# Nanobody mutations against an Ig-like domain-containing protein

The surface this nanobody covers is a patch of strands and loops on an Ig-like domain-containing protein from Pseudomonadota. Isoleucine, valine and leucine side chains make it largely hydrophobic, with threonines and an aspartate adding polar groups. Every structure and outcome described here is computed, and none is measured.

Target: MTNTVPVADGEIVTTPEDTAIGGELLTNDRDPDGDPLHIAGFTVGGQTYQPGDTARLPGVGALTVNRDGSYRFTPVADWNGTAPVVTYTVSDGNDGGTATALLVITVT

Starting nanobody: DVQLQASGGGSVQAGGSLRLSCVASQNIDRFLILGWYRQVPGSQRERVALIALDEIFYAGSVEGRFTISRDNAKNSIYLQMNNLKPEDSAVYYCRARTPGDYWGQGTQVTVSS

Residues are numbered sequentially along each chain, without an antibody numbering scheme. At the start, the binder's CDR1 lies against target I12, V104 and T106, and its CDR2 against target T82, V85 and L102. In CDR3, R95 forms a salt bridge with target D9 and R97 rests on target I12. Framework R47 hydrogen-bonds to the backbone of target T100. Each mutant is made from the working design, the best binder so far, and compared with it.

## T to G at position 98

Q: Binder T98, in CDR3, only grazes target I12. What happens without its side chain?

A: The mutation is predicted to be strongly deleterious and is dropped. No reliable bound arrangement emerges. So slight a contact hardly explains this, but glycine may make the loop too flexible.

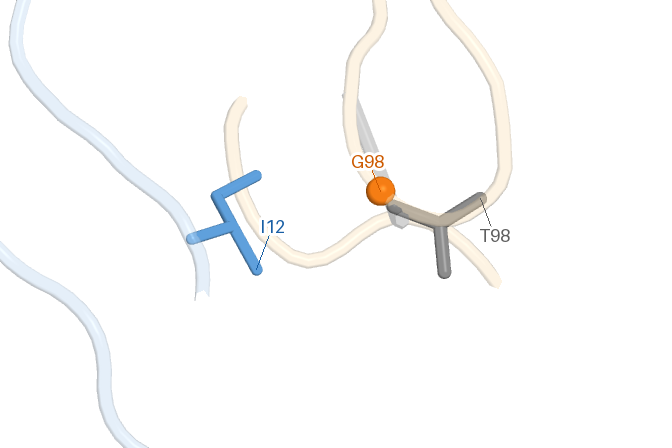
T to G at position 98, with the old side chain gray, the new residue orange and target I12 blue. The close-ups each come from a single predicted structure, whose polar contacts are dashed; only those that persist from model to model count as bonds in the text.

## F to I at position 57

Q: Binder F57, in CDR2, rests against target V85 and L102. How does a smaller, branched hydrophobe fare?

A: The calculation favors it, and I57 enters the working design. It contacts target T100, A101 and L102, perhaps fitting that strand better than the ring does. Binder E55 gains target V85, and binder I33 and R97 reach target G10, while binder L53 leaves target T82.

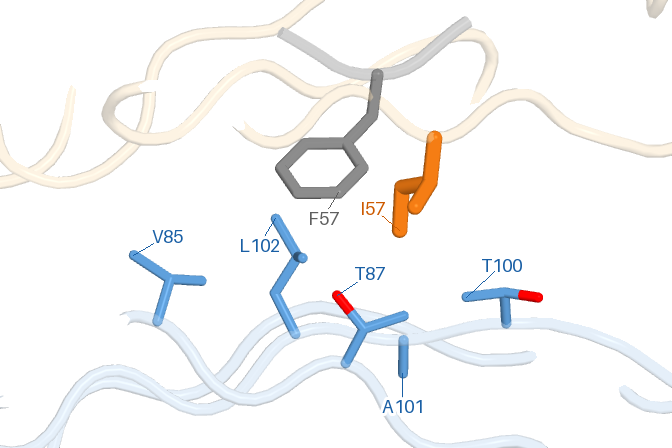
F to I at position 57, with target V85, T100, A101 and L102.

## L to E at position 32

Q: Binder L32, in CDR1, sits on target I12, V104 and T106. What does a carboxylate do here?

A: It is computed to be highly unfavorable, so L32 stays. The mutant cannot be placed on the target with confidence, probably because burying a charge against these largely nonpolar side chains is costly.

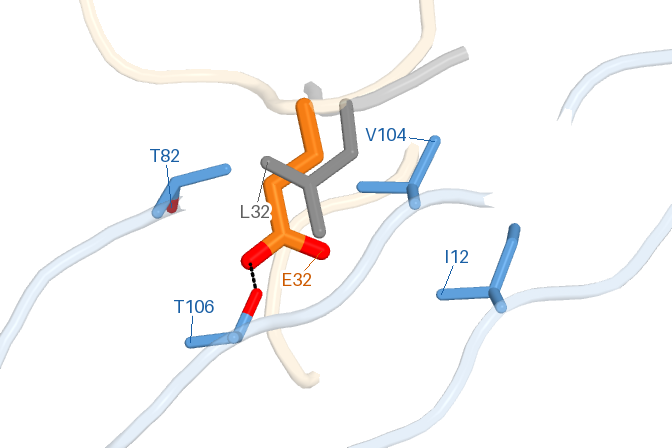
L to E at position 32, with target I12, V104 and T106.

## L to T at position 50

Q: Binder L50, in CDR2, leans on target L102. How does the shorter, more polar threonine compare?

A: Threonine is disfavored by the calculation and is not kept. It only brushes target L102, and binder I33 loses target G10. The mutant seems to give up packing without gaining anything in return.

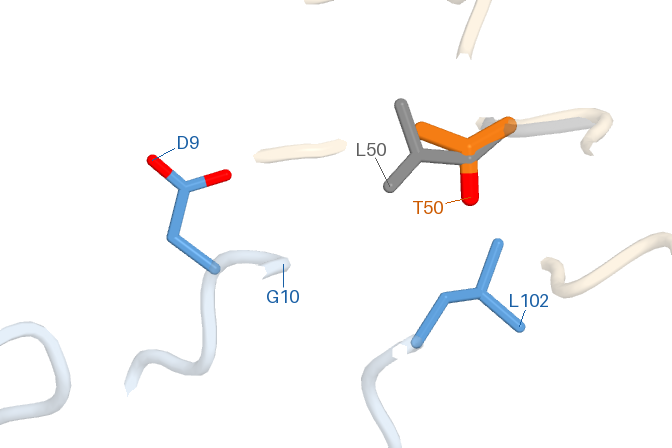
L to T at position 50, with target D9, G10 and L102.

## L to D at position 50

Q: What if the same binder leucine, lying against target L102, becomes aspartate?

A: This mutation is predicted to be beneficial, and D50 is carried forward. It hardly reaches target L102, but binder I33 moves there from target G10. Binder R97 trades its bond to target G10 for a salt bridge and a backbone hydrogen bond with target D9, while binder Y37 loses its bond to that residue. The benefit may come from this rearrangement of neighbors.

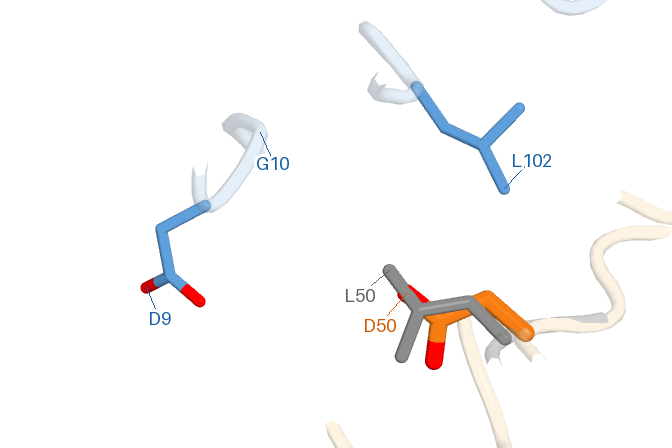
L to D at position 50, with target D9, G10 and L102.

## E to D at position 55

Q: Binder E55, in CDR2, touches target V85. What follows from keeping the charge on a shorter side chain?

A: The change is computed to be unfavorable, and E55 remains. Aspartate still touches target V85, so the contacts do not explain the difference.

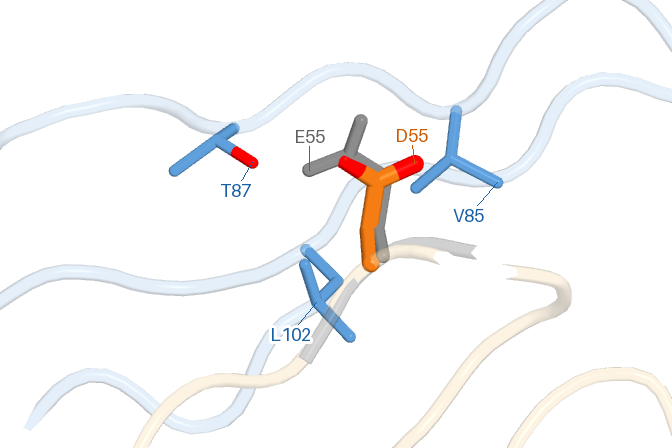
E to D at position 55, with target V85, T87 and L102.

## D to Y at position 50, E to Y at 55, I to N at 57

Q: Binder D50 skims target L102, binder E55 meets target V85, and binder I57 covers target T100, A101 and L102. How do two tyrosines and an asparagine fare?

A: The calculation strongly disfavors the set, leaving the working design unchanged. No dependable complex is found. Crowding by the rings or lost nonpolar contact could contribute, but no single mutation can be blamed.

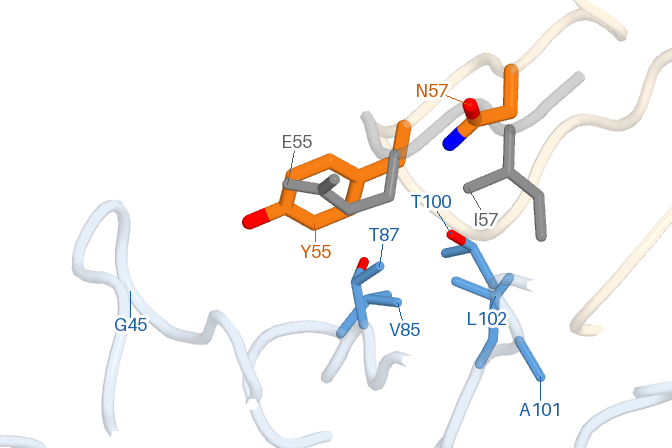
E to Y at position 55 and I to N at position 57, with target V85, T87, T100 and L102.

## L to D at position 32, D to F at 50, T to I at 98

Q: Binder L32 contacts target I12, V104 and T106, while binder D50 and T98 lightly touch target L102 and I12, respectively. What does replacing all three do?

A: The combination is predicted to be strongly deleterious and is discarded. Its placement on the target is uncertain. An acid at position 32 recalls the earlier glutamate mutant, although the other mutations may also matter.

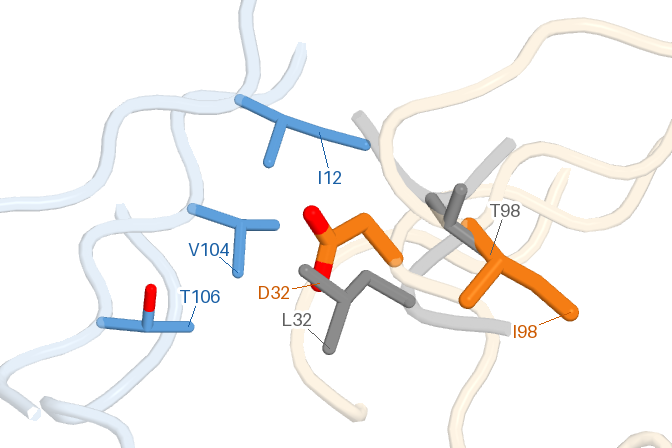
L to D at position 32 and T to I at position 98, laid onto the earlier design's pose, with target I12, V104 and T106.

## I to G at position 57, Y to V at 58, P to M at 99

Q: Binder I57 lies along target T100, A101 and L102, whereas binder Y58 (CDR2) and P99 (CDR3) have no consistent target contact. How does this triple mutant compare?

A: It is computed to be favorable and becomes the working design. G57 keeps only faint contact, but V58 hydrogen-bonds to target T100, including backbone to backbone. M99 finds no regular partner. Binder Y37 regains target D9, binder I33 returns from target L102 to G10, and binder R97 loses the backbone of target D9. Smaller side chains may let CDR2 approach the target strand, though the mutations' separate effects are unknown.

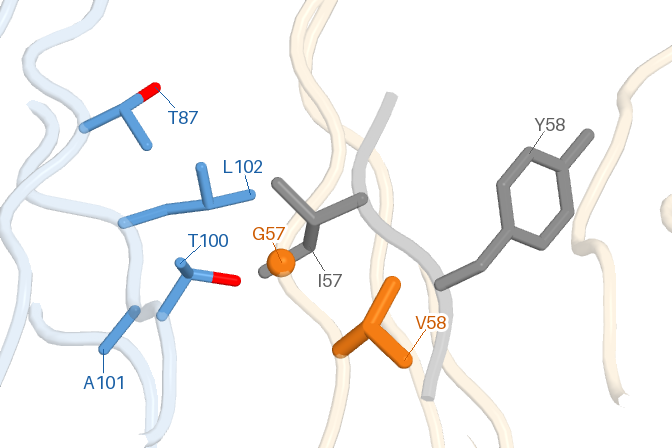
I to G at position 57 and Y to V at position 58, with target T100, A101 and L102.

## E to V at position 55

Q: Binder E55 now rests on target V85 and hydrogen-bonds to target T87. What is the effect of valine?

A: Valine is predicted to be deleterious, so glutamate is retained. V55 still meets target V85 but lacks the hydrogen bond, while binder L53 loses target V85 and binder I33 loses target G10. Taken with the aspartate mutant, this suggests that both reach and polarity matter.

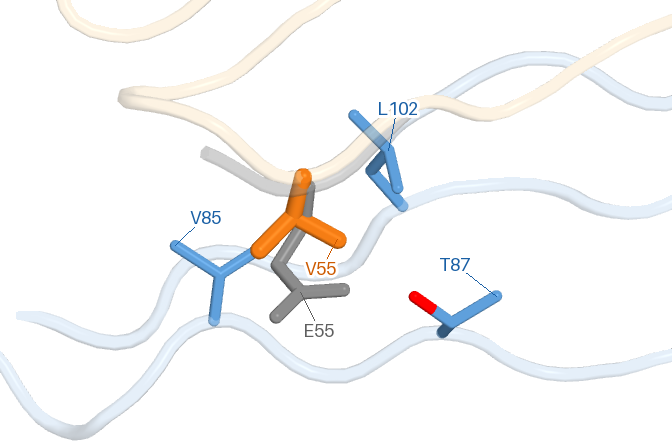
E to V at position 55, with target V85, T87 and L102.

## L to S at position 53, G to E at 57, V to T at 58

Q: In CDR2, binder L53 contacts target V85, binder G57 grazes target T100 and L102, and binder V58 bonds to target T100. What happens when all three turn polar?

A: The mutant is disfavored by the calculation and set aside. E57 hydrogen-bonds to target T100 and lies along its strand, but T58 loses the backbone bonds, S53 scarcely reaches target V85, and binder D50 leaves target L102. The losses apparently outweigh the gains.

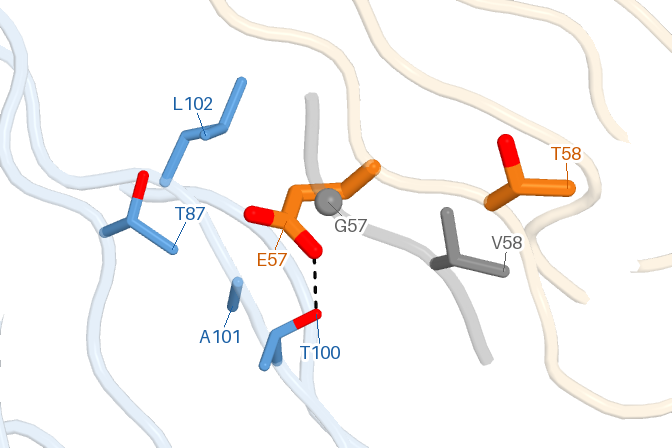
G to E at position 57 and V to T at position 58, with target T100, A101 and L102.

## L to F at position 53

Q: Binder L53 sits against target V85. How does an aromatic ring compare?

A: The mutation is predicted to be neutral, and L53 stays. Phenylalanine touches target T82 as well as V85, suggesting room for a larger hydrophobe but little reward for it.

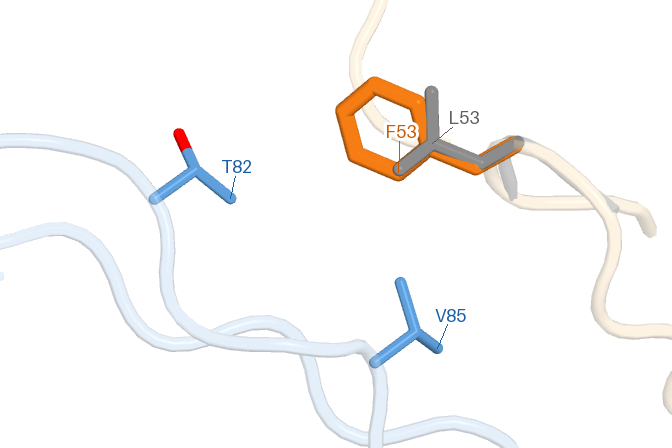
L to F at position 53, with target T82 and V85.

## R to N at position 97

Q: Binder R97, in CDR3, hydrogen-bonds to the backbone of target G10. What does a short, uncharged amide do instead?

A: Asparagine is computed to be highly unfavorable and is rejected. It rests on target I12 and loses the hydrogen bond. Length, positive charge near target D9, or both are probably needed.

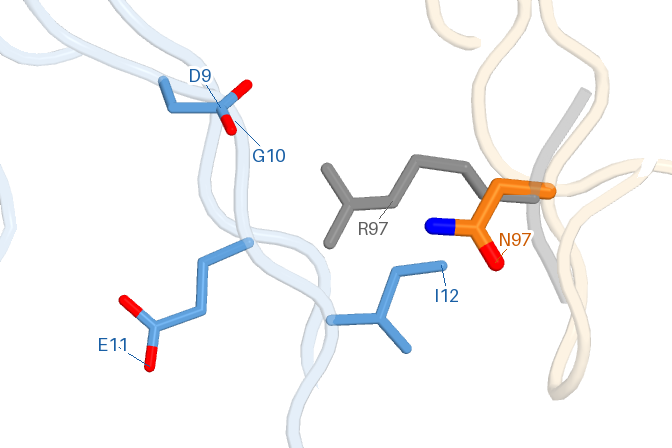
R to N at position 97, with target D9, G10 and I12.

## A to F at position 52, L to Y at 53, G to N at 57

Q: In CDR2, binder A52 and L53 both contact target V85, and binder G57 brushes target T100 and L102. What comes of enlarging all three?

A: The calculation strongly disfavors this mutant, and none of it is kept. No convincing binding mode appears. Since position 53 accepts phenylalanine, crowding at 52 or asparagine at 57 is a plausible cause, but neither is tested alone.

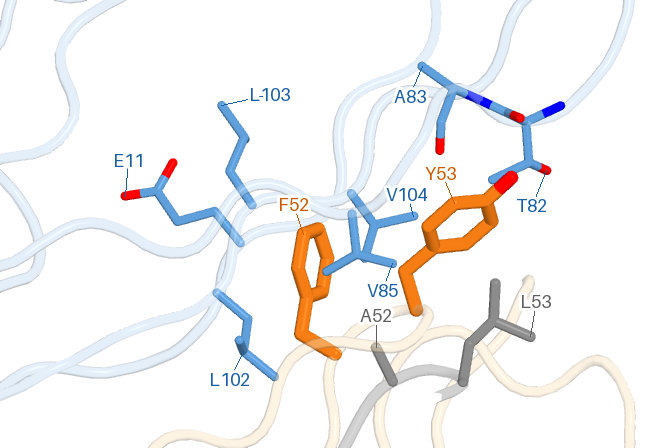
A to F at position 52 and L to Y at position 53, laid onto the earlier design's pose, with target T82, V85, L102 and V104.

## D to V at position 50

Q: Binder D50 now contacts target L102 and lies near the like charge of target D9. How does nonpolar valine fare?

A: It is predicted to be strongly deleterious, so D50 remains. The mutant has no trustworthy position on the target. Removing a repulsion might be expected to help, and the contacts do not explain this result.

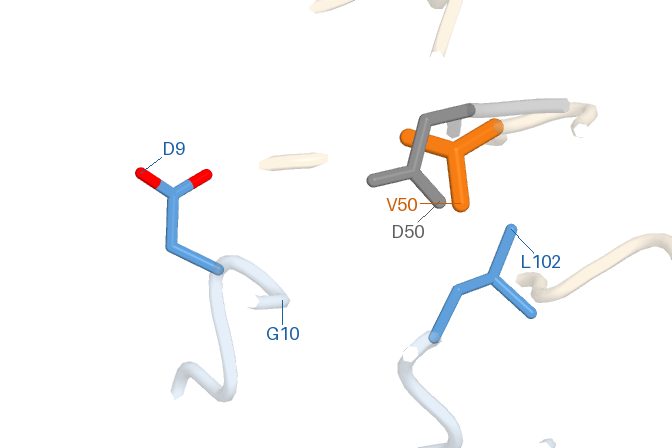
D to V at position 50, with target D9, G10 and L102.

## R to K at position 97

Q: Binder R97 bonds to the backbone of target G10. What happens with lysine?

A: The swap is computed to be neutral, and the working design keeps arginine. Lysine preserves the bond and adds a salt bridge to target D9. Binder I33 gains target E11 and binder D50 bonds to target G10, while binder Q44 loses its bond to target R30. Either long, positive side chain seems to serve.

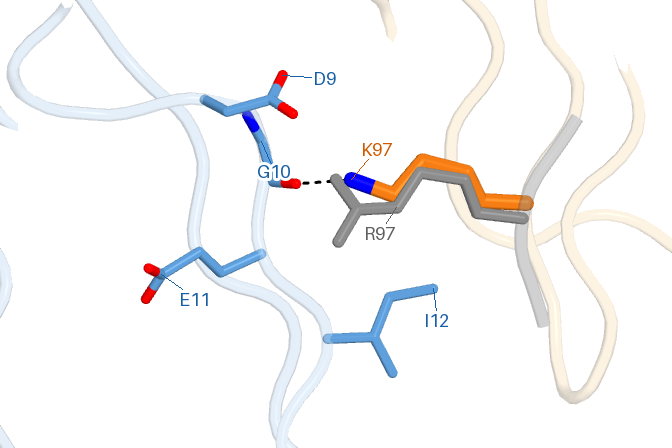
R to K at position 97, with target D9, G10 and E11.

## What this target wants from a binder

The best design overall carries L to D at position 50, F to G at position 57, Y to V at position 58 and P to M at position 99. The calculation strongly favors it over the starting nanobody, with moderate confidence in the predicted interface.

Final nanobody: DVQLQASGGGSVQAGGSLRLSCVASQNIDRFLILGWYRQVPGSQRERVADIALDEIGVAGSVEGRFTISRDNAKNSIYLQMNNLKPEDSAVYYCRARTMGDYWGQGTQVTVSS

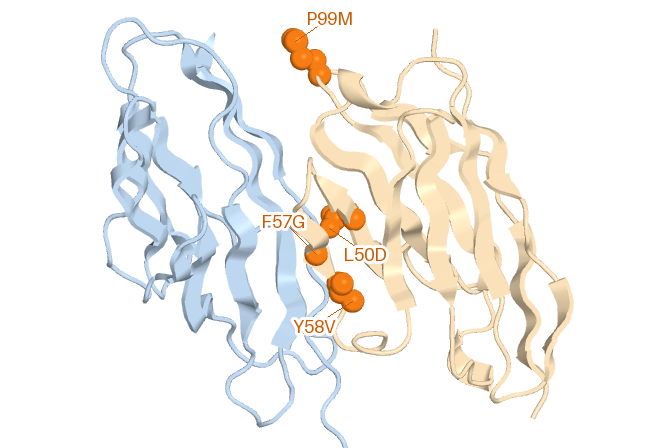
The whole final complex, with the target pale blue, the binder pale orange and side chains that differ from the start as orange spheres.

The predictions favor hydrophobic binder residues at 32 and 33 over target I12 and V104, and alanine at 52 with leucine or phenylalanine at 53 against target V85. Polar contacts accompany this packing: binder Y37 and R95 engage target D9, binder Q44 bonds to target R30, and binder R47 bonds to the backbone of target A8 and T100.

They also favor arginine or lysine at binder position 97, glutamate at 55 reaching target T87, and aspartate at 50 despite the nearby target D9. Binder G57 and V58, favored as a set with M99, come with backbone pairing to target T100.

The calculations argue against an acid at binder position 32, threonine or valine at 50, aspartate or valine at 55, asparagine at 97, glycine at 98, and the tested combinations that add two aromatic rings and an asparagine to CDR2.